Client: What surface of the target does the binder cover?

Consultant: A mostly helical patch on a DUF1018 domain-containing protein from Helicobacter, mixing hydrophobic side chains with charged ones. The binder, a 66-residue minibinder, lays its first helix across it. Structures and effects on binding are all computed here, not measured.

Client: The target sequence is MRTQQSMLCAIHTHPKYKLIKEAQAWEAWLEVRYGVDSCRFLNEAELLEVLDILDSKAPDRDYIQRKGGISAAQRAKIEAIMKQRGFGYKAKRRFITRQIGAYKPLWALDKTEASKIITGLQKITGER

The starting binder, which is the current lead until a mutant beats it, is QTIIERLEMMIFLARVPISFNKYRLHRAEEEDPNGAEAKETRGILGILNPYLAFLEEQLAIEKAKQ

The two are predicted to dock like this:
Amino acid sequence: MRTQQSMLCAIHTHPKYKLIKEAQAWEAWLEVRYGVDSCRFLNEAELLEVLDILDSKAPDRDYIQRKGGISAAQRAKIEAIMKQRGFGYKAKRRFITRQIGAYKPLWALDKTEASKIITGLQKITGER
Amino acid sequence: QTIIERLEMMIFLARVPISFNKYRLHRAEEEDPNGAEAKETRGILGILNPYLAFLEEQLAIEKAKQ
């Protein structure tokens, strides 16, 4: 399973995927774990992790808000600026990776990471 | 199929609606943190989260017997 296409095929034929999809919960399952609504936006490491979770080879988790996690106000501010600027999923991932060194979905950020992203978004407002 | 395997499947199945409702709650809070949808979703998670915790405790008890 070295290619993106072969990993996507393995995910979409998995019995546990089919259970989640039949429950109309697949997009939400991805959103709370990865901040995307489709596996097509996941990188190779993330696709392997999804397979490992479904295969019970890695612990399942979601991005539960933790002590020191992003506030509702910070999250709302990031989403508002990104919506105003027309950010798609790829642009969101690229920008977040650039600001904090790795991609995280918004609800997995801590307060410091969220502040860096807000500051970076404010600096590009009107310049792009 | 062992009791451990059954508990692991029950835990997996419980996490499906929990994931759905966590996403629903995040979306509802963006619109109105004190709205009816946010309150309803918190109520649902208030039932589902303790149920998952119970299953995880039972799994730990069963694994300790091994």

What does Y23L+E30D do? The binder's Tyr23 rests on the target's Ala28 and Glu31, while its Glu30 forms a salt bridge with Arg75 and lies near Glu79.

Consultant: Predicted binding is sharply reduced, and no reliable pose emerges. Both side chains get shorter and may fall short of their partners, but their effects can't be separated.

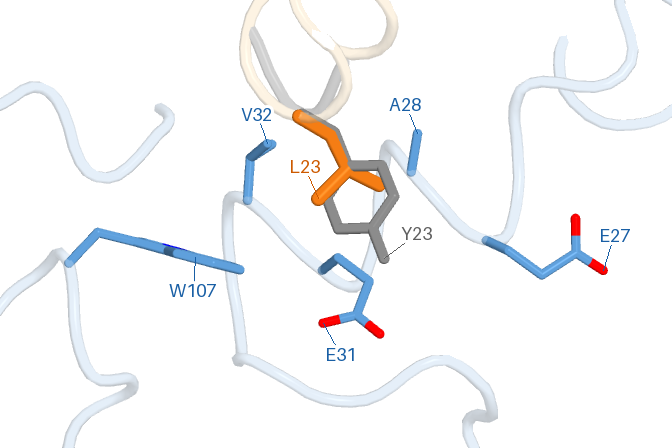
Y23L overlaid on the earlier pose near Ala28, Glu31 and Trp107, with the old side chain gray, the new one orange and target residues blue. Dashes in these pictures mark polar contacts in a single prediction; only those that persist from model to model count as bonds in the text.

Client: And E29Y? The binder's Glu29 has no consistent contact with the target.

Consultant: This mutant is predicted to bind worse. The tyrosine only grazes the target's Arg75, and the binder's Lys22 gains contact with Val32. Those contacts don't explain the decline, though losing a negative charge near an arginine may matter.

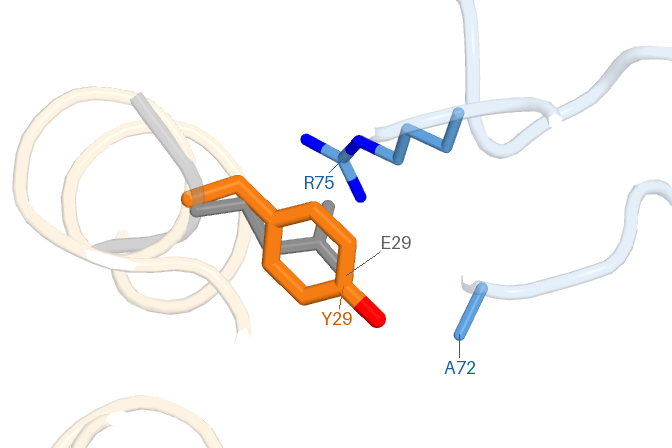
E29Y near the target's Ala72 and Arg75, with the old binder overlaid on the new pose.

Client: What about F20K, where the binder's Phe20 sits against the target's Ala25?

Consultant: Predicted binding is improved, and this becomes the current lead. Lys20 keeps the Ala25 contact and adds a hydrogen bond to the backbone of the target's Ala23. Lysine probably suits this spot because its carbon chain can pack while its tip donates a hydrogen bond. Elsewhere, the binder's Val16 eases off Ile20, and its Lys22 stops packing on Asp62 but keeps their salt bridge.

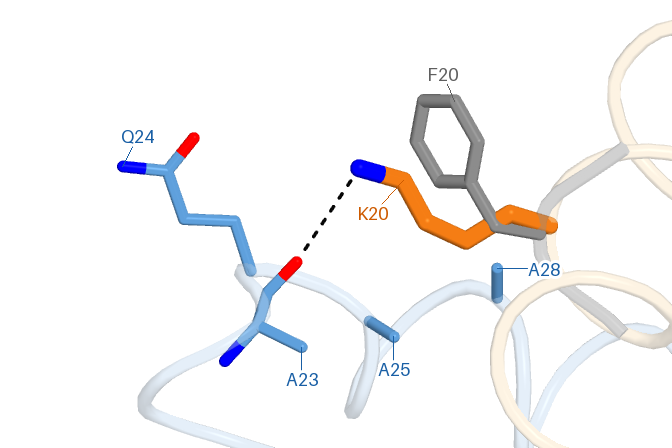
F20K beside the target's Ala23, Gln24, Ala25 and Ala28.

Client: How does F12M+K22R fare? The binder's Phe12 nestles against the target's Lys16, Leu19 and Ile20. Its Lys22 pairs with Asp62 and hydrogen-bonds to the backbone of Tyr63.

Consultant: The pair is computed to be strongly unfavorable, with no dependable placement of the binder. Arginine keeps the positive charge, so I suspect the loss of the ring more, but this mutant alone can't settle that.

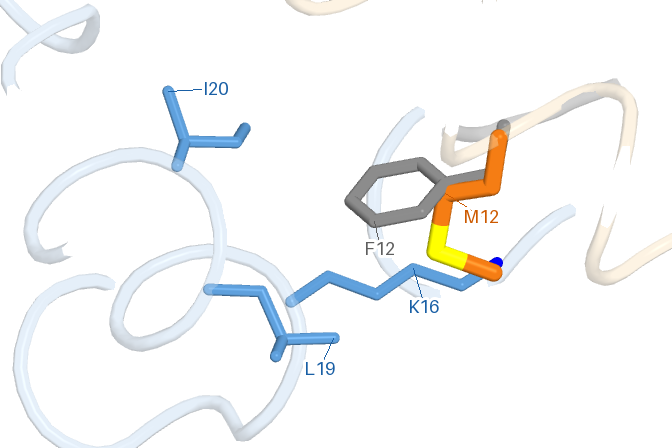
F12M overlaid on the earlier pose, by the target's Lys16, Leu19 and Ile20.

Client: Take S19R+E30D. The binder's Ser19 touches the target's Trp29 and hydrogen-bonds to Arg33. In the current lead, Glu30 just lies near the like-charged Glu79.

Consultant: These changes are expected to hurt badly, and the pose becomes uncertain. Arginine would put bulk and positive charge beside Arg33, where a small hydroxyl fits. That is a plausible cause, though Asp30 could contribute.

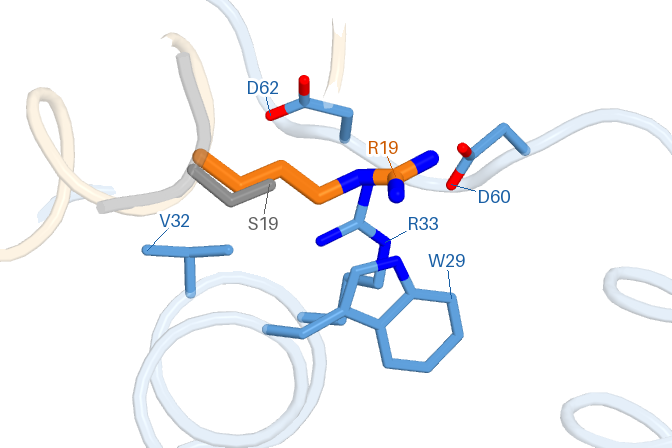
S19R overlaid on the earlier pose, among the target's Trp29, Val32, Arg33, Asp60 and Asp62.

Client: What happens with F12Y alone, at the ring that meets the target's Lys16, Leu19 and Ile20?

Consultant: It is predicted to bind far worse than the current lead, without a trustworthy pose. Tyrosine adds only a hydroxyl, which suggests this hydrophobic patch lacks either room or a hydrogen-bonding partner for it.

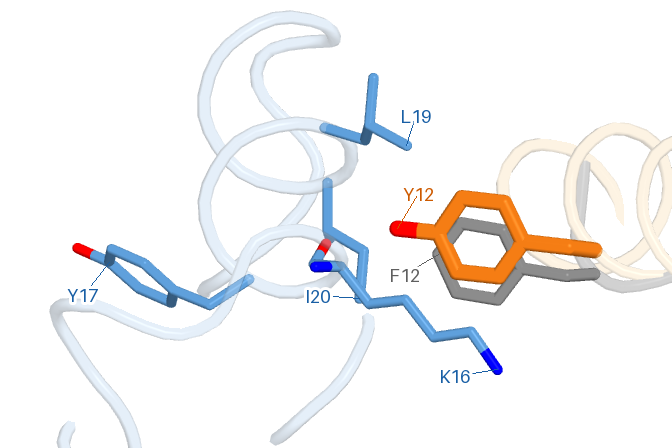
F12Y overlaid on the earlier pose, near the target's Lys16, Tyr17, Leu19 and Ile20.

Client: And F12Q, against the same three target residues?

Consultant: Predicted binding drops steeply, and no clear binding mode remains. A polar amide is probably a poor substitute for a flat, nonpolar ring against leucine, isoleucine and the carbon chain of a lysine.

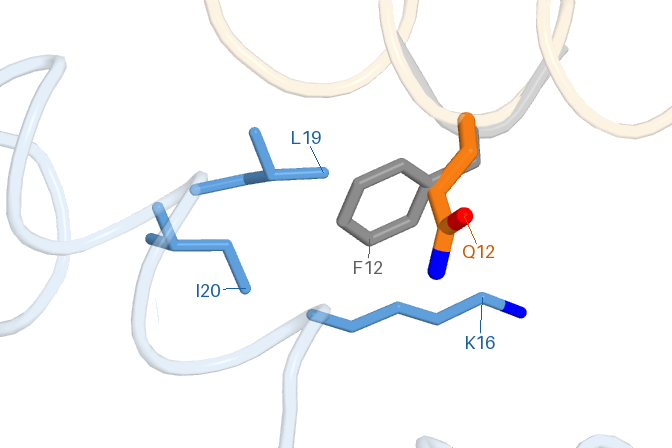
F12Q overlaid on the earlier pose, facing the target's Lys16, Leu19 and Ile20.

Client: How about R27F+E29I? The binder's Arg27 makes no regular target contact, and in the current lead its Glu29 forms a salt bridge with the target's Arg75.

Consultant: Together they are computed to be highly unfavorable, and the binder can't be placed reliably. Isoleucine cannot keep that salt bridge, which may be the reason, but the new phenylalanine could also be responsible.

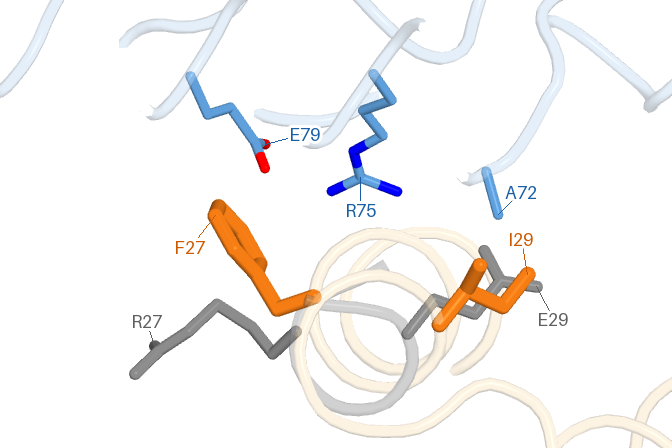
R27F+E29I overlaid on the earlier pose, near the target's Ala72, Arg75 and Glu79.

Client: What of F12Q+I18P? Besides Phe12 on its hydrophobic patch, this changes the binder's Ile18, which just brushes the target's Asp62.

Consultant: Predicted binding is greatly reduced, with no convincing pose. Proline tends to disrupt a helix, but F12Q causes a large loss by itself, so the proline's share is unknown.

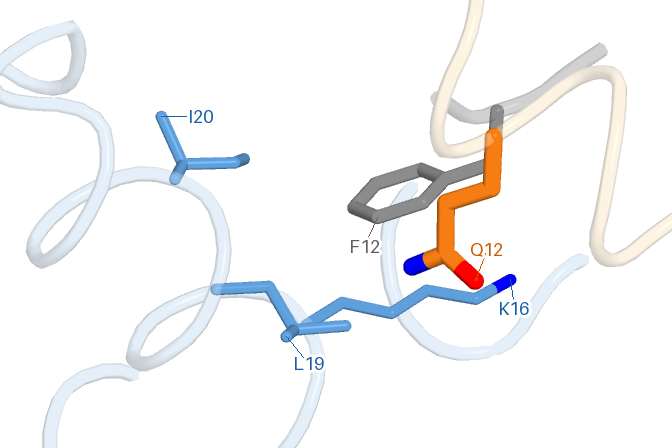
F12Q from F12Q+I18P, overlaid on the earlier pose by the target's Lys16, Leu19 and Ile20.

Client: What does F12M do by itself, in place of the ring on the target's Lys16, Leu19 and Ile20?

Consultant: It is expected to hurt severely, and the prediction settles on no firm pose. Methionine is hydrophobic but flexible, so the patch seems to need shape as well as nonpolar character. This change could account for the F12M+K22R result, leaving Arg22 unjudged.

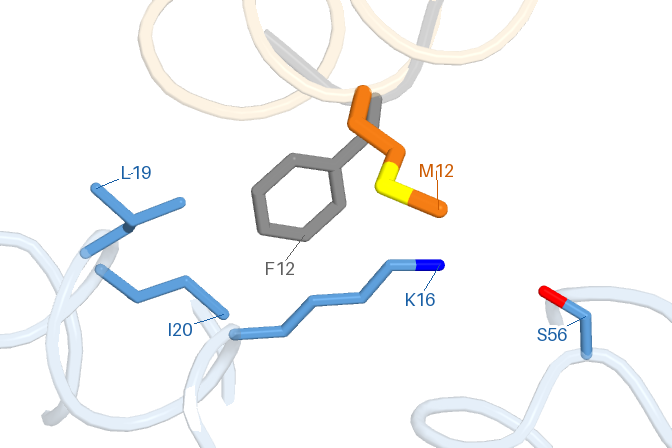
F12M overlaid on the earlier pose, with the target's Lys16, Leu19, Ile20 and Ser56.

Client: And F12Y+E29W? That involves both the Phe12 packing and Glu29's salt bridge to the target's Arg75.

Consultant: The mutant is predicted to bind much worse, and its position on the target is unresolved. Tryptophan gives up the charge pairing, but F12Y alone already does heavy damage, so we learn little about position 29.

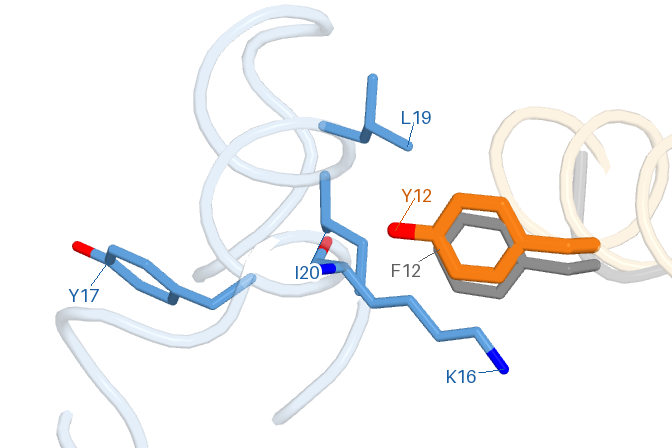
F12Y from F12Y+E29W, overlaid on the earlier pose near the target's Lys16, Tyr17, Leu19 and Ile20.

Client: Consider F12I+E30V, with Phe12 on the same patch and Glu30 close to the target's Glu79.

Consultant: The combination is computed to be very unfavorable and yields no credible pose. Valine would remove a charge repulsion, so the likelier cause is the smaller, branched isoleucine replacing the ring. Neither change is isolated, though.

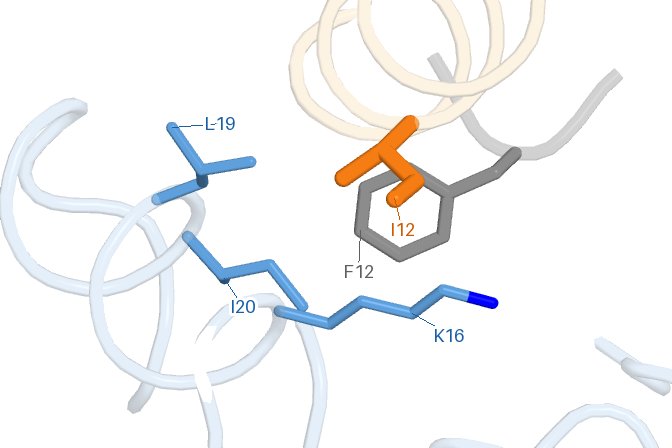
F12I from F12I+E30V, beside the target's Lys16, Leu19 and Ile20.

Client: What about V16M? The binder's Val16 makes only glancing contact with the target's Ile20, Ala23 and Ala25.

Consultant: Predicted binding is reduced. Met16 does pack against Ile20, and the binder's Arg15 gains a salt bridge with Asp62, so the contacts don't account for the loss. A fuller-looking interface need not be predicted to bind better.

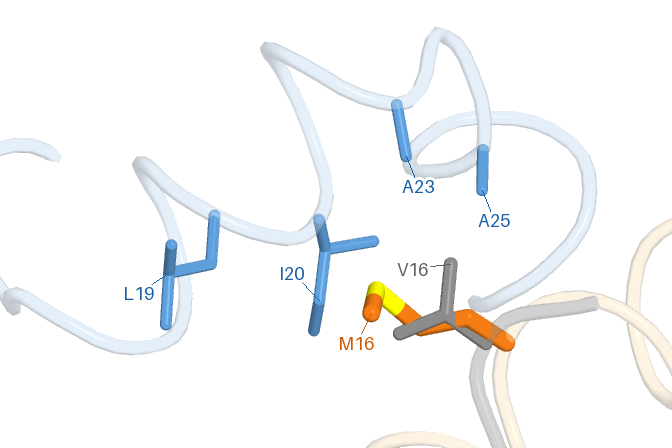
V16M among the target's Leu19, Ile20, Ala23 and Ala25.

Client: How does F12L compare with phenylalanine on the target's Lys16, Leu19 and Ile20?

Consultant: Leucine is predicted to bind far worse, leaving no well-defined pose. It is nonpolar and suits a helix, but presumably can't cover the patch as the broad ring does.

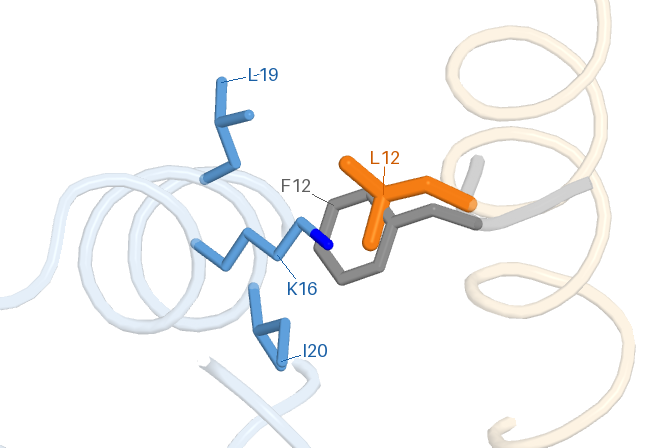
F12L overlaid on the earlier pose, against the target's Lys16, Leu19 and Ile20.

Client: And F12L+H26F? Along with Phe12, this changes the binder's His26, which lies against the target's Arg75 and Trp107 and hydrogen-bonds to Arg75.

Consultant: This pair is expected to hurt greatly, and the pose is again unreliable. Phe26 could not make that hydrogen bond, but F12L alone is enough for such a loss. All we can say is that Phe26 doesn't rescue it.

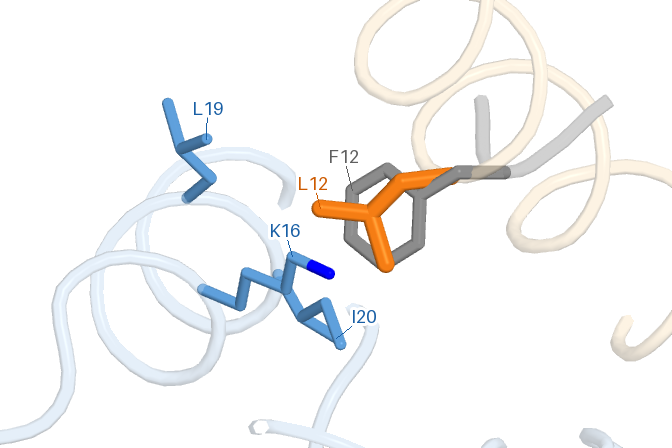
F12L from F12L+H26F, near the target's Lys16, Leu19 and Ile20.

Client: What does R27E+E30I do? The binder's Arg27 has no lasting target contact, and its Glu30 sits near the target's Glu79.

Consultant: It is computed to be favorable and becomes the current lead, keeping Lys20. Ile30 packs against the target's Ala76 and Glu79, while Glu27 makes no consistent contact. The binder's Arg15 also gains a salt bridge with Asp62, and its Glu29 touches Ala72. Trading repulsion for packing at position 30 is a likely explanation, but the charge reversal at 27 may contribute.

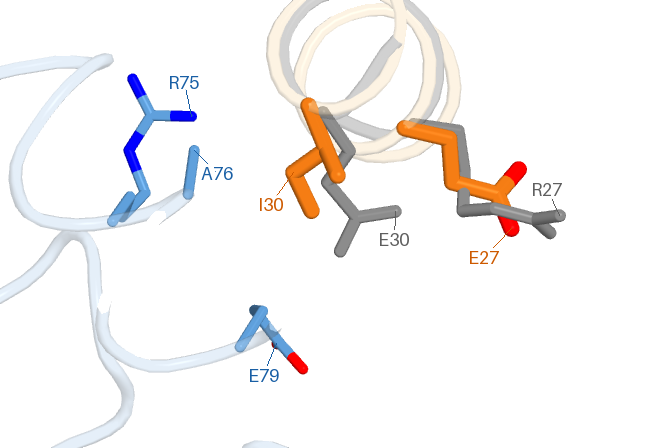
R27E+E30I near the target's Arg75, Ala76 and Glu79.

Client: How about H26R+I30E? The binder's His26 now hydrogen-bonds to the target's Glu79 and rests on Trp107, and its Ile30 lies against Ala76 and Glu79.

Consultant: Predicted binding is heavily reduced. Arg26 packs on Trp107 and Arg75, bringing two positive charges together. Glu30 touches Arg75 and forms a salt bridge with it, but is again close to Glu79. The binder's Glu29 loses both its Arg75 salt bridge and its Ala72 contact. The like-charge pairs may outweigh the new bridge, though neither change can be blamed alone.

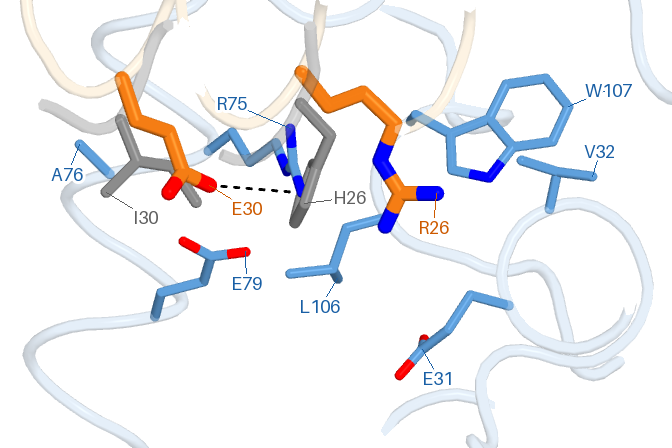
H26R+I30E among the target's Arg75, Ala76, Glu79 and Trp107.

Client: And P17A+K39Q? Neither the binder's Pro17, in the first helix, nor its Lys39, in the second, touches the target consistently.

Consultant: This mutant is predicted to bind better and takes over as the current lead. The new residues make no steady contact either. Elsewhere, the binder's Met9 gains packing on Leu19 and its His26 on Arg75, while the Lys22 salt bridge to Asp62 and the Glu29 contact with Ala72 are lost. Replacing proline may make the binding helix more regular, but that is an inference, and Gln39 may play a part.

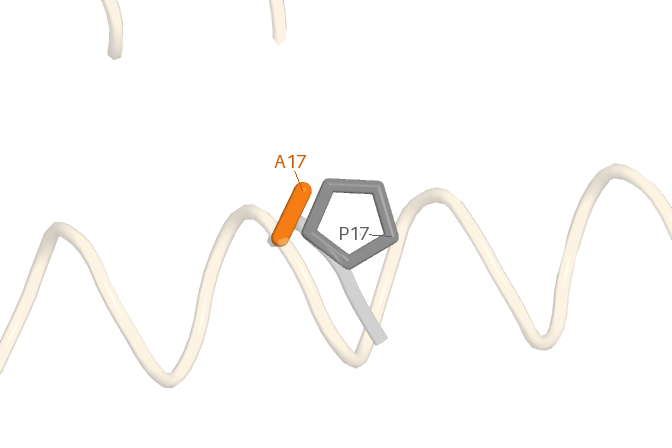
P17A, with no target residue close enough to be drawn.

Client: Which design is best overall?

Consultant: That one, carrying P17A+F20K+R27E+E30I+K39Q. It is predicted to bind far better than the start, with a confidently modelled interface. Its sequence is QTIIERLEMMIFLARVAISKNKYRLHEAEIEDPNGAEAQETRGILGILNPYLAFLEEQLAIEKAKQ

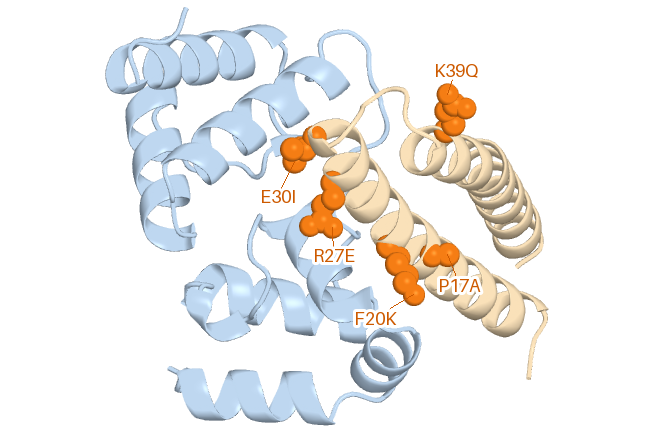
The final complex, with the target pale blue, the binder pale orange and side chains that differ from the start as orange spheres.

Client: So what does this target want from a binder?

Consultant: The predictions favor one helix with phenylalanine at position 12, covering the target's Lys16, Leu19 and Ile20, flanked by the binder's Met9 and Val16. Tyrosine, glutamine, methionine and leucine at 12 each bring a large predicted loss. Lysine is favored over phenylalanine at 20, where it reaches the backbone of the target's Ala23.

The best design also keeps Arg15 paired with the target's Asp60, a small Ser19 by Trp29 and Arg33, Tyr23 on Ala28, Glu31 and Trp107, and His26 on Arg75, Glu79 and Trp107. Nonpolar Ile30 covers Ala76 and Glu79. The evidence here is softer, since Arg15 is never varied and the others change only in pairs, as does the helix proline at 17.

The predictions argue against replacing Phe12, lengthening Val16 to methionine or swapping Glu29 for tyrosine. More tentatively, they disfavor placing like charges beside the target's Arg33, Arg75 or Glu79.